Student: The binder covers a mostly helical surface of UPF0122 protein HMPREF1253_1504 from Peptoniphilus, where leucines and a phenylalanine lie among charged side chains.

The target sequence is MLEDVFKMNMLLDYYGDLLSEKQRKSMKLYYNFDYSLNEIAEDLNISKQAVSENLKRGEQNLEEFEDKLQLIKSRKFTEQKNKRLKILFEELKKNSKDIDLVTLNKIYDELFNGEVTDGI

The 82-residue minibinder starts as MSENLKKLKSAVEIFQEAVEEDADSDDSDDEKLKRYEAFFKIINDHYFPFLKEAAKSDADDDEIEEAKKLYQEAVELFKKAQ

Backbone model:
Amino acid sequence: MLEDVFKMNMLLDYYGDLLSEKQRKSMKLYYNFDYSLNEIAEDLNISKQAVSENLKRGEQNLEEFEDKLQLIKSRKFTEQKNKRLKILFEELKKNSKDIDLVTLNKIYDELFNGEVTDGI
Amino acid sequence: MSENLKKLKSAVEIFQEAVEEDADSDDSDDEKLKRYEAFFKIINDHYFPFLKEAAKSDADDDEIEEAKKLYQEAVELFKKAQ
């Protein structure tokens, strides 16, 4: 129940722009703003049945997007790997003798501080 | 198969499904365009890095041709949906 809301909010953050506008509007009101179906229907001036259909289709689409693209899974894997690498960098700095800290910090910045990851 | 090529293929498949869904949609042309631009951000994020990989790593010519065909298919889907 809470897990489903958490999952859908994450899927909306990653894939919401891939939904149709009517699906995206209903999904955001329901999952981001905790609107009831009646409140969504009133706010968007559509039937409760249309809201229910938009949510059903939006949920199915978001699940399919992650099933086929796995961008969230890939990001979580990379984040876990980067966390481990940062720990190893700190161990290298702590335990190494005569290490070139300027070059090491440049390597660190190249690996972790880019705004766009190329999947290096 | 390269991870980028695999994801490019999936992105084009779901883009095709979105275009088919939009055939029955009341969404405005501008709303559809924004949606299709979002698909192309994902497509570009995997197509261009794939080409960069291929330039560096002696990628299979068949994979390069498949990537280019997939990208052209996405462009044609976009044109037909307009």
């Amino acid at each position: 129940m809470l897990e489903d809301v958490f999952k859908m909010n994450m899927l909306l953050d990653y894939y919401g722009d891939l939904l149709s506008e009517k699906q995206r509007k209903s999904m955001k009101l329901y999952y981001n703003f905790d609107y009831s179906l009646n409140e969504i229907a009133e706010d968007l001036n559509i039937s409760k049945q249309a809201v229910s259909e938009n949510l059903k289709r939006g949920e199915q689409n978001l699940e399919e997007f992650e099933d086929k693209l796995q961008l969230i899974k890939s990001r979580k894997f990379t984040e876990q790997k980067n966390k481990r690498l940062k720990i190893l960098f700190e161990e290298l700095k702590k335990n190494s003798k005569d290490i070139d800290l300027v070059t090491l910090n440049k390597i660190y910045d190249e690996l972790f501080n880019g705004e766009v990851t190329d999947g290096i | 198969m390269s991870e980028n090529l695999k994801k490019l293929k999936s992105a084009v498949e779901i883009f095709q499904e979105a275009v088919e869904e939009d055939a029955d949609s009341d969404d405005s042309d501008d709303e559809k365009l924004k949606r299709y631009e979002a698909f192309f951000k994902i497509i570009n994020d995997h197509y261009f890095p794939f080409l960069k990989e291929a330039a560096k790593s002696d990628a299979d010519d068949d994979e390069i041709e498949e990537a280019k065909k997939l990208y052209q298919e996405a462009v044609e889907l976009f044109k037909k949906a307009q």

How do the two meet?

Tutor: The binder's first helix lays I14 against target F65, K68 and L69, while its second brings R35, F39 and I42 onto target L18. Polar contacts surround these, including a salt bridge from binder E21 to target R57. All structures and binding effects here are computed, not measured, and may be mistaken. Each design is compared with the reference, the best one so far.

Student: What happens with D22M, F39L and K52R in the binder?

Tutor: Predicted binding is much weaker, and no reliable pose emerges. F39 rests on target L18, whereas D22 only grazes target S20 and K52 has no steady partner. Losing the ring is a plausible cause, though the three substitutions cannot be separated.

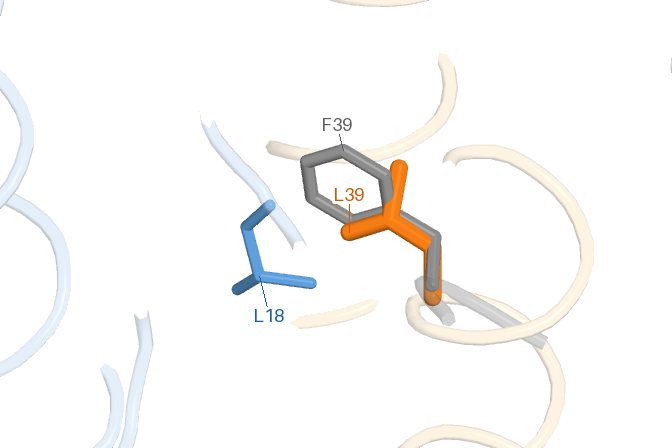
F39L beside target L18, with the old side chain gray, the new one orange and target residues blue. Here and below, any dashes link polar atoms that lie close in one sampled model; the text counts only contacts that most of the models share.

Student: And D27R, R35L and A38K?

Tutor: These are expected to hurt badly, leaving the binder's placement uncertain. In the reference, loop residue D27 hydrogen-bonds to the backbone of target E21, and R35 to that of target L18. Leucine's side chain cannot make such a bond, and lysine may crowd the spot where A38 meets target D17.

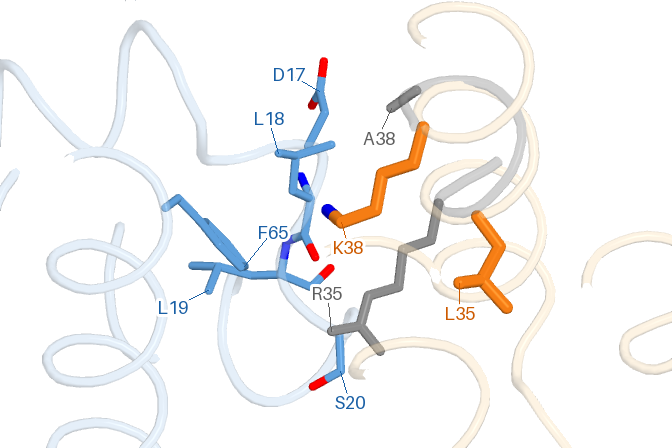
R35L and A38K laid onto the earlier design's pose, with target D17, L18, L19, S20 and F65.

Student: What about K7R with E31A?

Tutor: The modelled interaction gets stronger. In the first helix, K7 hydrogen-bonds to target S74, while R7 bonds to the backbone of target L69 instead. In the second, A31 keeps the contact with target E21 without putting one acid against another, although binder D27 now lies near that charge. Either substitution could be responsible, and both enter the new reference.

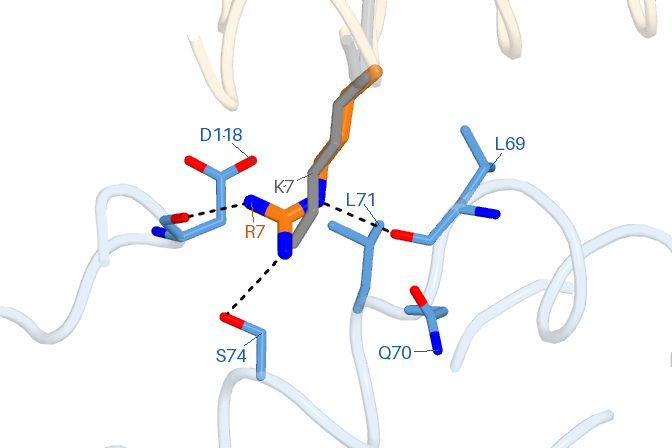
K7R with target L69, Q70, L71, S74 and D118.

Student: From there, what do E13M and A31M do?

Tutor: This design is expected to be a weaker binder. M13 lies against target K68, which E13 hardly reaches, but binder E17 loses its salt bridge to that lysine. M31 touches target E21 just as alanine does, so its extra length seems to add little.

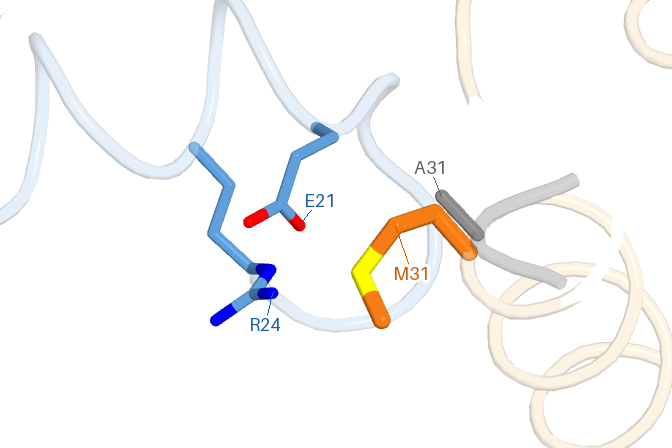
A31M with target E21 and R24.

Student: Suppose the binder takes R7M, E17R and F39M.

Tutor: Predicted binding is weaker. M7 rests on target L69 and Q70 but gives up the backbone hydrogen bond. R17 pairs with target E64, yet faces the like charge of target K68, E17's former partner. M39 still touches target L18. Hydrogen bonds come and go elsewhere, so no single cause stands out.

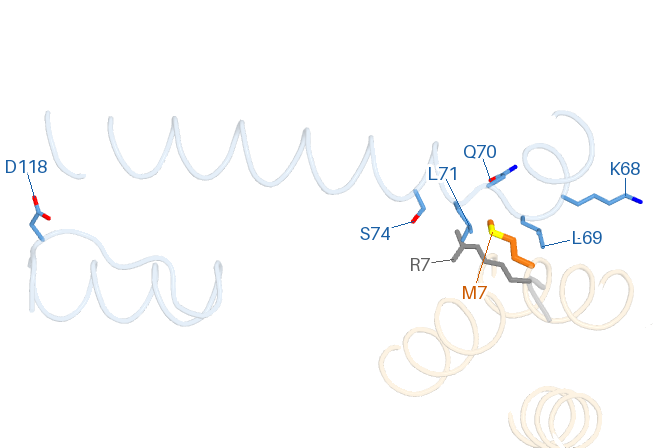
R7M with target K68, L69, Q70, L71, S74 and D118.

Student: How do D22G, A31G and F39E fare?

Tutor: The modelled interaction gets far weaker, with no dependable arrangement of the chains. Glutamate puts a charge where F39 covers the nonpolar target L18, which is probably costly. The glycines may also loosen both binder helices.

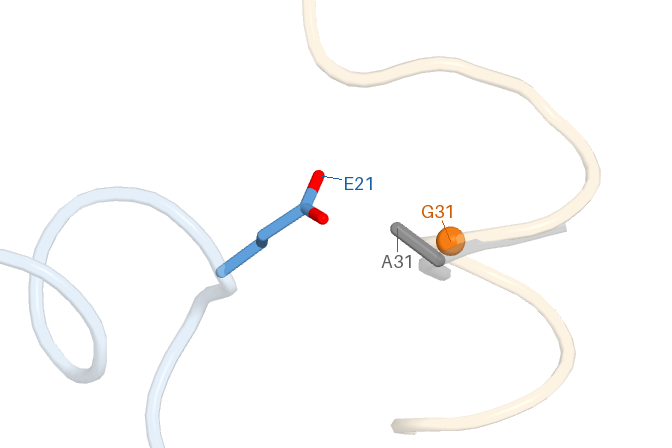
A31G laid onto the earlier design's pose, with target E21.

Student: What if I14R accompanies F39M?

Tutor: The pair is expected to hurt greatly, and the binder finds no convincing position. I14 sits among target F65, K68 and L69, where arginine would bring positive charge to nonpolar groups and a lysine. An earlier design with F39M keeps its pose, which casts suspicion on I14R.

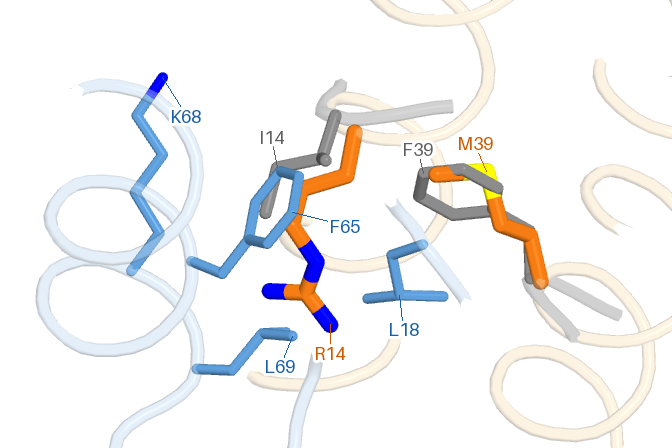
I14R and F39M laid onto the earlier design's pose, with target L18, F65, K68 and L69.

Student: And R7K, I14M and F39I?

Tutor: Predicted binding is much weaker. K7 trades the bond to target L69's backbone for one to target S74. M14 retains isoleucine's partners, and I39 still meets target L18. These contacts do not explain so large a drop, although touching the same residues need not mean fitting them equally well.

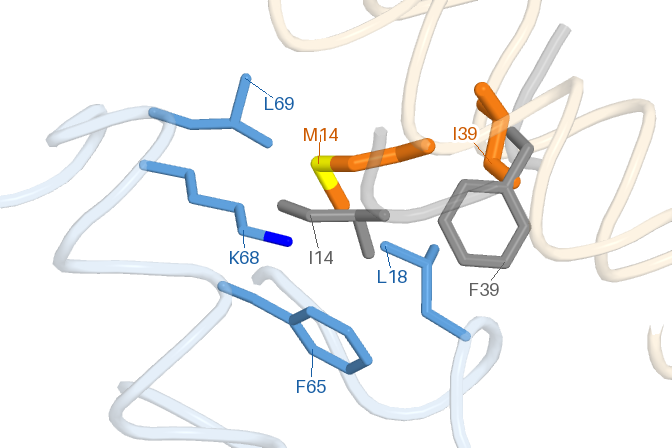
I14M and F39I with target L18, F65, K68 and L69.

Student: What comes of I14V, A31V and R35H?

Tutor: A far weaker binder is expected, with no trustworthy pose. Valine has less reach toward target F65 and L69 than I14, and it suits a helix less well than A31. Histidine may be too short to follow R35 along target L18, L19 and S20.

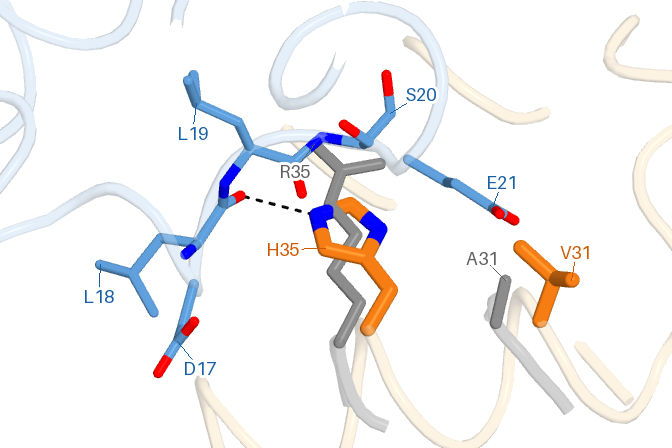
R35H and A31V with target D17, L18, L19, S20 and E21.

Student: How about E21T and D22H, in the binder's first helix?

Tutor: Predicted binding is about the same, so the reference stays. Threonine loses binder E21's salt bridge to target R57 and its hydrogen bond to target Q23, and H22 has no steady partner. Those polar links may be dispensable, or offset by binder I42 now touching target L69.

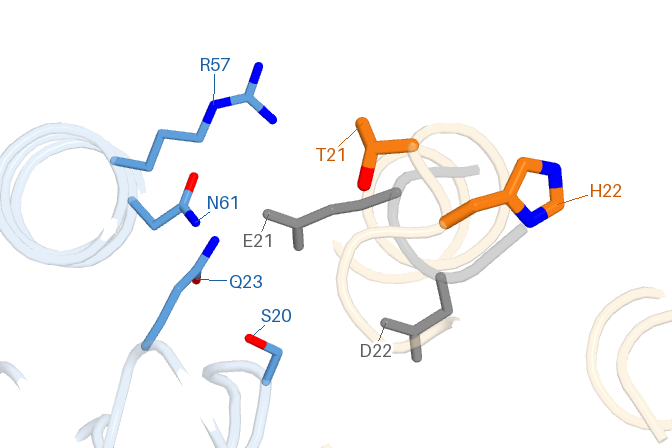
E21T and D22H with target S20, Q23, R57 and N61.

Student: What does R7K do alongside H46W?

Tutor: Together they are expected to hurt. Tryptophan lies on target L71, which H46 only brushes from the second helix. However, K7 again bonds to target S74 in place of the L69 backbone, and binder E17 loses its bridge to target K68. The added nonpolar contact apparently does not compensate.

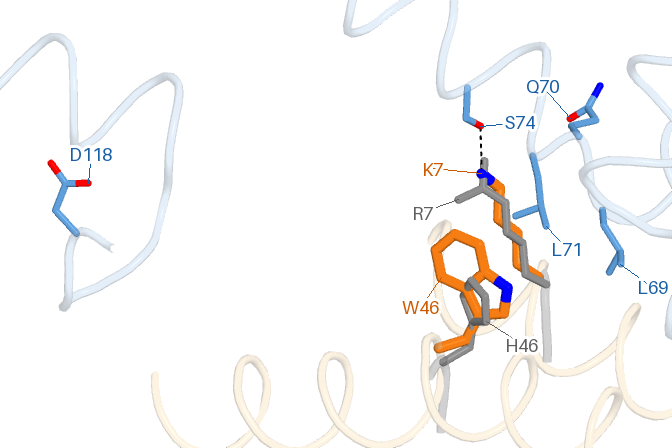
R7K and H46W with target L69, Q70, L71, S74 and D118.

Student: And E13A, E21I and S28A?

Tutor: The modelled interaction gets much weaker. None of the new side chains holds a target contact, and the bridges from binder E21 to target R57 and binder E17 to target K68 both disappear. But E13 and S28 are marginal contacts, and the design with T21 holds level without the R57 bridge, so the size of the loss is unexplained.

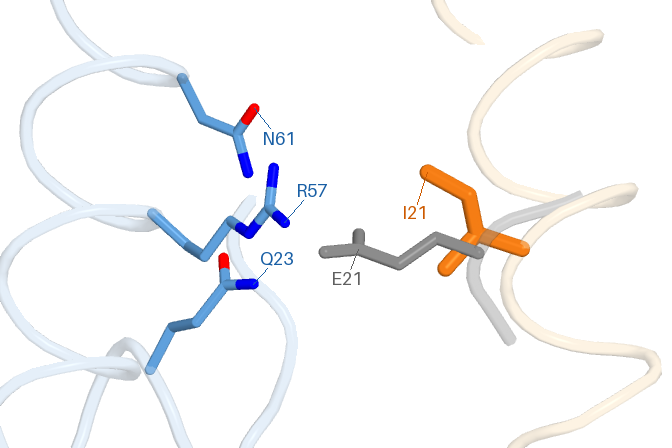
E21I with target Q23, R57 and N61.

Student: What is the effect of A31D with H46L?

Tutor: The modelled interaction is essentially unchanged, and neither substitution is kept. D31 puts an acid back beside target E21, L46 makes no steady contact, and binder S10 and E17 lose their polar links to target K68. That makes it doubtful that charge relief at position 31 alone explains the earlier gain.

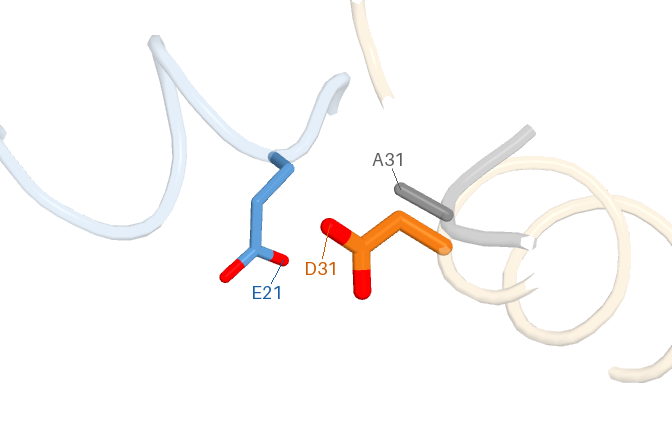
A31D beside target E21.

Student: What about E3R and E21D?

Tutor: This is expected to be a weaker binder. R3 leans on target I120 at the chain's end, which E3 scarcely meets. The shorter D21 keeps its charge but no longer reaches target R57 or Q23. Since T21 loses those contacts too, their absence is an incomplete explanation.

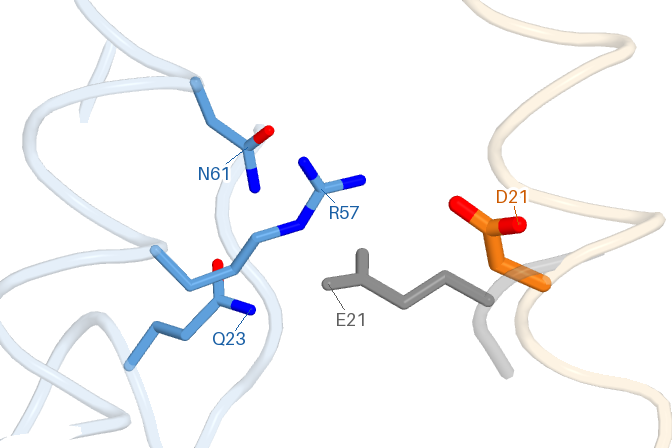
E21D with target Q23, R57 and N61.

Student: How does the binder take S10A and R35W?

Tutor: Predicted binding is far weaker, and the pose is unresolved. Alanine removes the hydroxyl that bonds S10 to target K68's backbone. A rigid tryptophan may fit poorly where the flexible R35 runs along target L18 to S20. Leucine and histidine at position 35 accompany similar losses, though always with other substitutions.

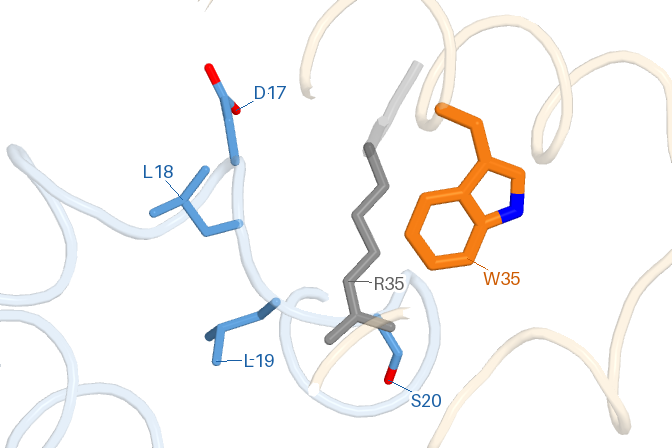
R35W laid onto the earlier design's pose, with target D17, L18, L19 and S20.

Student: And R7K, A11L and F39Y?

Tutor: They are expected to hurt considerably. L11 meets target L69 more fully than alanine, and Y39 adds a hydrogen bond to target L18's backbone. Yet K7 keeps only faint contact, binder R35 no longer rests on L18, and binder S10 and E17 lose their bonds to target K68. The larger side chains may be displacing their neighbours.

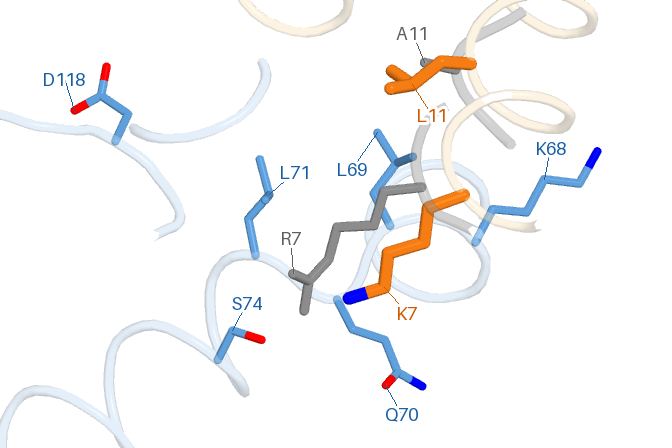
R7K and A11L with target K68, L69, Q70, L71, S74 and D118.

Student: What happens with S10A, I14F and V75T?

Tutor: This design is expected to be a stronger binder. F14 keeps target F65, K68 and L69 and extends to target E64. A10 loses serine's hydrogen bond, binder E17 loses its salt bridge, and T75, in the third helix, stays clear of the target. The broad ring probably covers this patch better, though its effect is not isolated. All three substitutions pass into the reference.

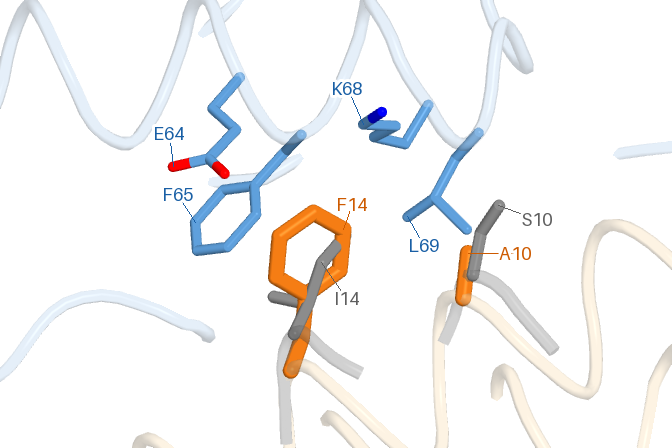
I14F and S10A with target E64, F65, K68 and L69.

Student: On that reference, what do K34R and F39H do?

Tutor: Predicted binding hardly moves, so neither is adopted. Like phenylalanine, H39 rests a ring on target L18, and it also bonds to that residue's backbone. R34 comes near the like charge of target R24, where K34 has no steady contact. These effects may cancel, or both may be small.

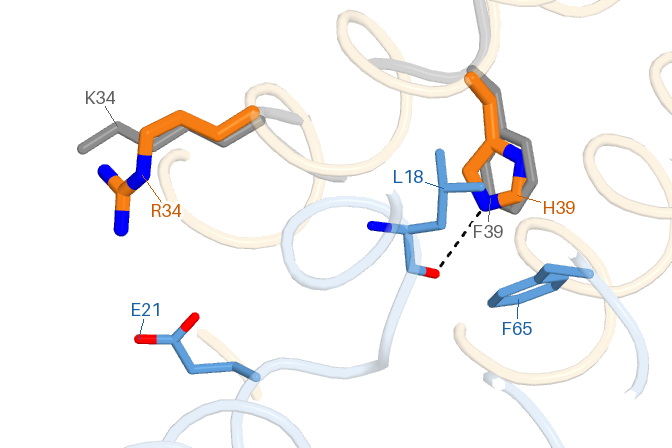
F39H and K34R with target L18, E21 and F65.

Student: And A38V with K41L?

Tutor: The modelled interaction gets much weaker, and no credible pose remains. A38 sits against target D17, while K41 has no steady partner. As with lysine earlier, a larger residue at position 38 may simply lack room, although K41L could contribute.

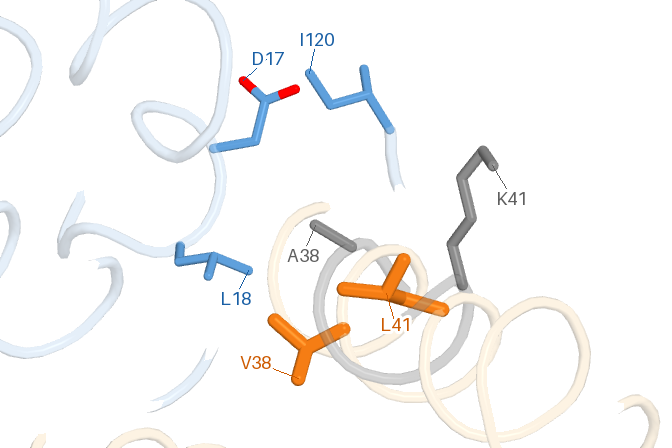
A38V and K41L laid onto the earlier design's pose, with target D17, L18 and I120.

Student: Which design is best overall?

Tutor: The one carrying K7R, S10A, I14F, E31A and V75T. It has a confidently modelled interface and stronger predicted binding than the start.

Its sequence is MSENLKRLKAAVEFFQEAVEEDADSDDSDDAKLKRYEAFFKIINDHYFPFLKEAAKSDADDDEIEEAKKLYQEATELFKKAQ

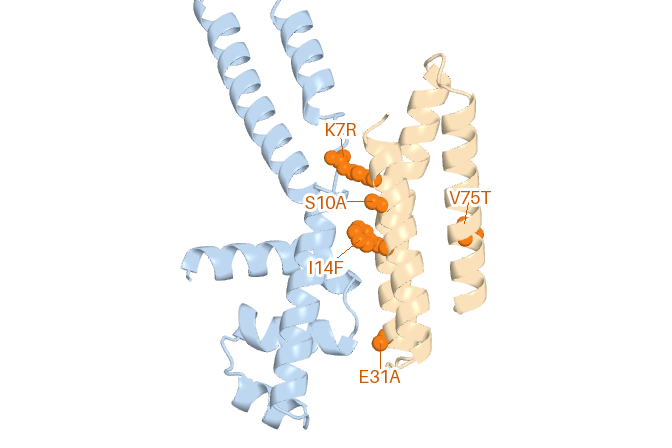
The final complex, with the target pale blue, the binder pale orange and side chains that differ from the start as orange spheres.

Student: So what does this target want from a binder?

Tutor: The predictions favor covering two nonpolar patches, with a backbone hydrogen bond beside each. At target F65, K68 and L69, they favor phenylalanine at binder position 14, with R7 bonding to the L69 backbone. At target L18, they favor R35 for its reach and backbone bond, the nonpolar I42, and a ring at position 39. Phenylalanine or histidine serves there, whereas the tyrosine design fares poorly. Alanine suits position 38 against target D17 and position 31 against target E21, where aspartate is also tolerated. The salt bridges to target K68 and R57 appear less essential.

The predictions argue against charge at position 14, an acid or a non-aromatic residue at 39, replacing R7 or R35, and added bulk at 31 or 38. Because the substitutions come in groups, each of these preferences remains an inference.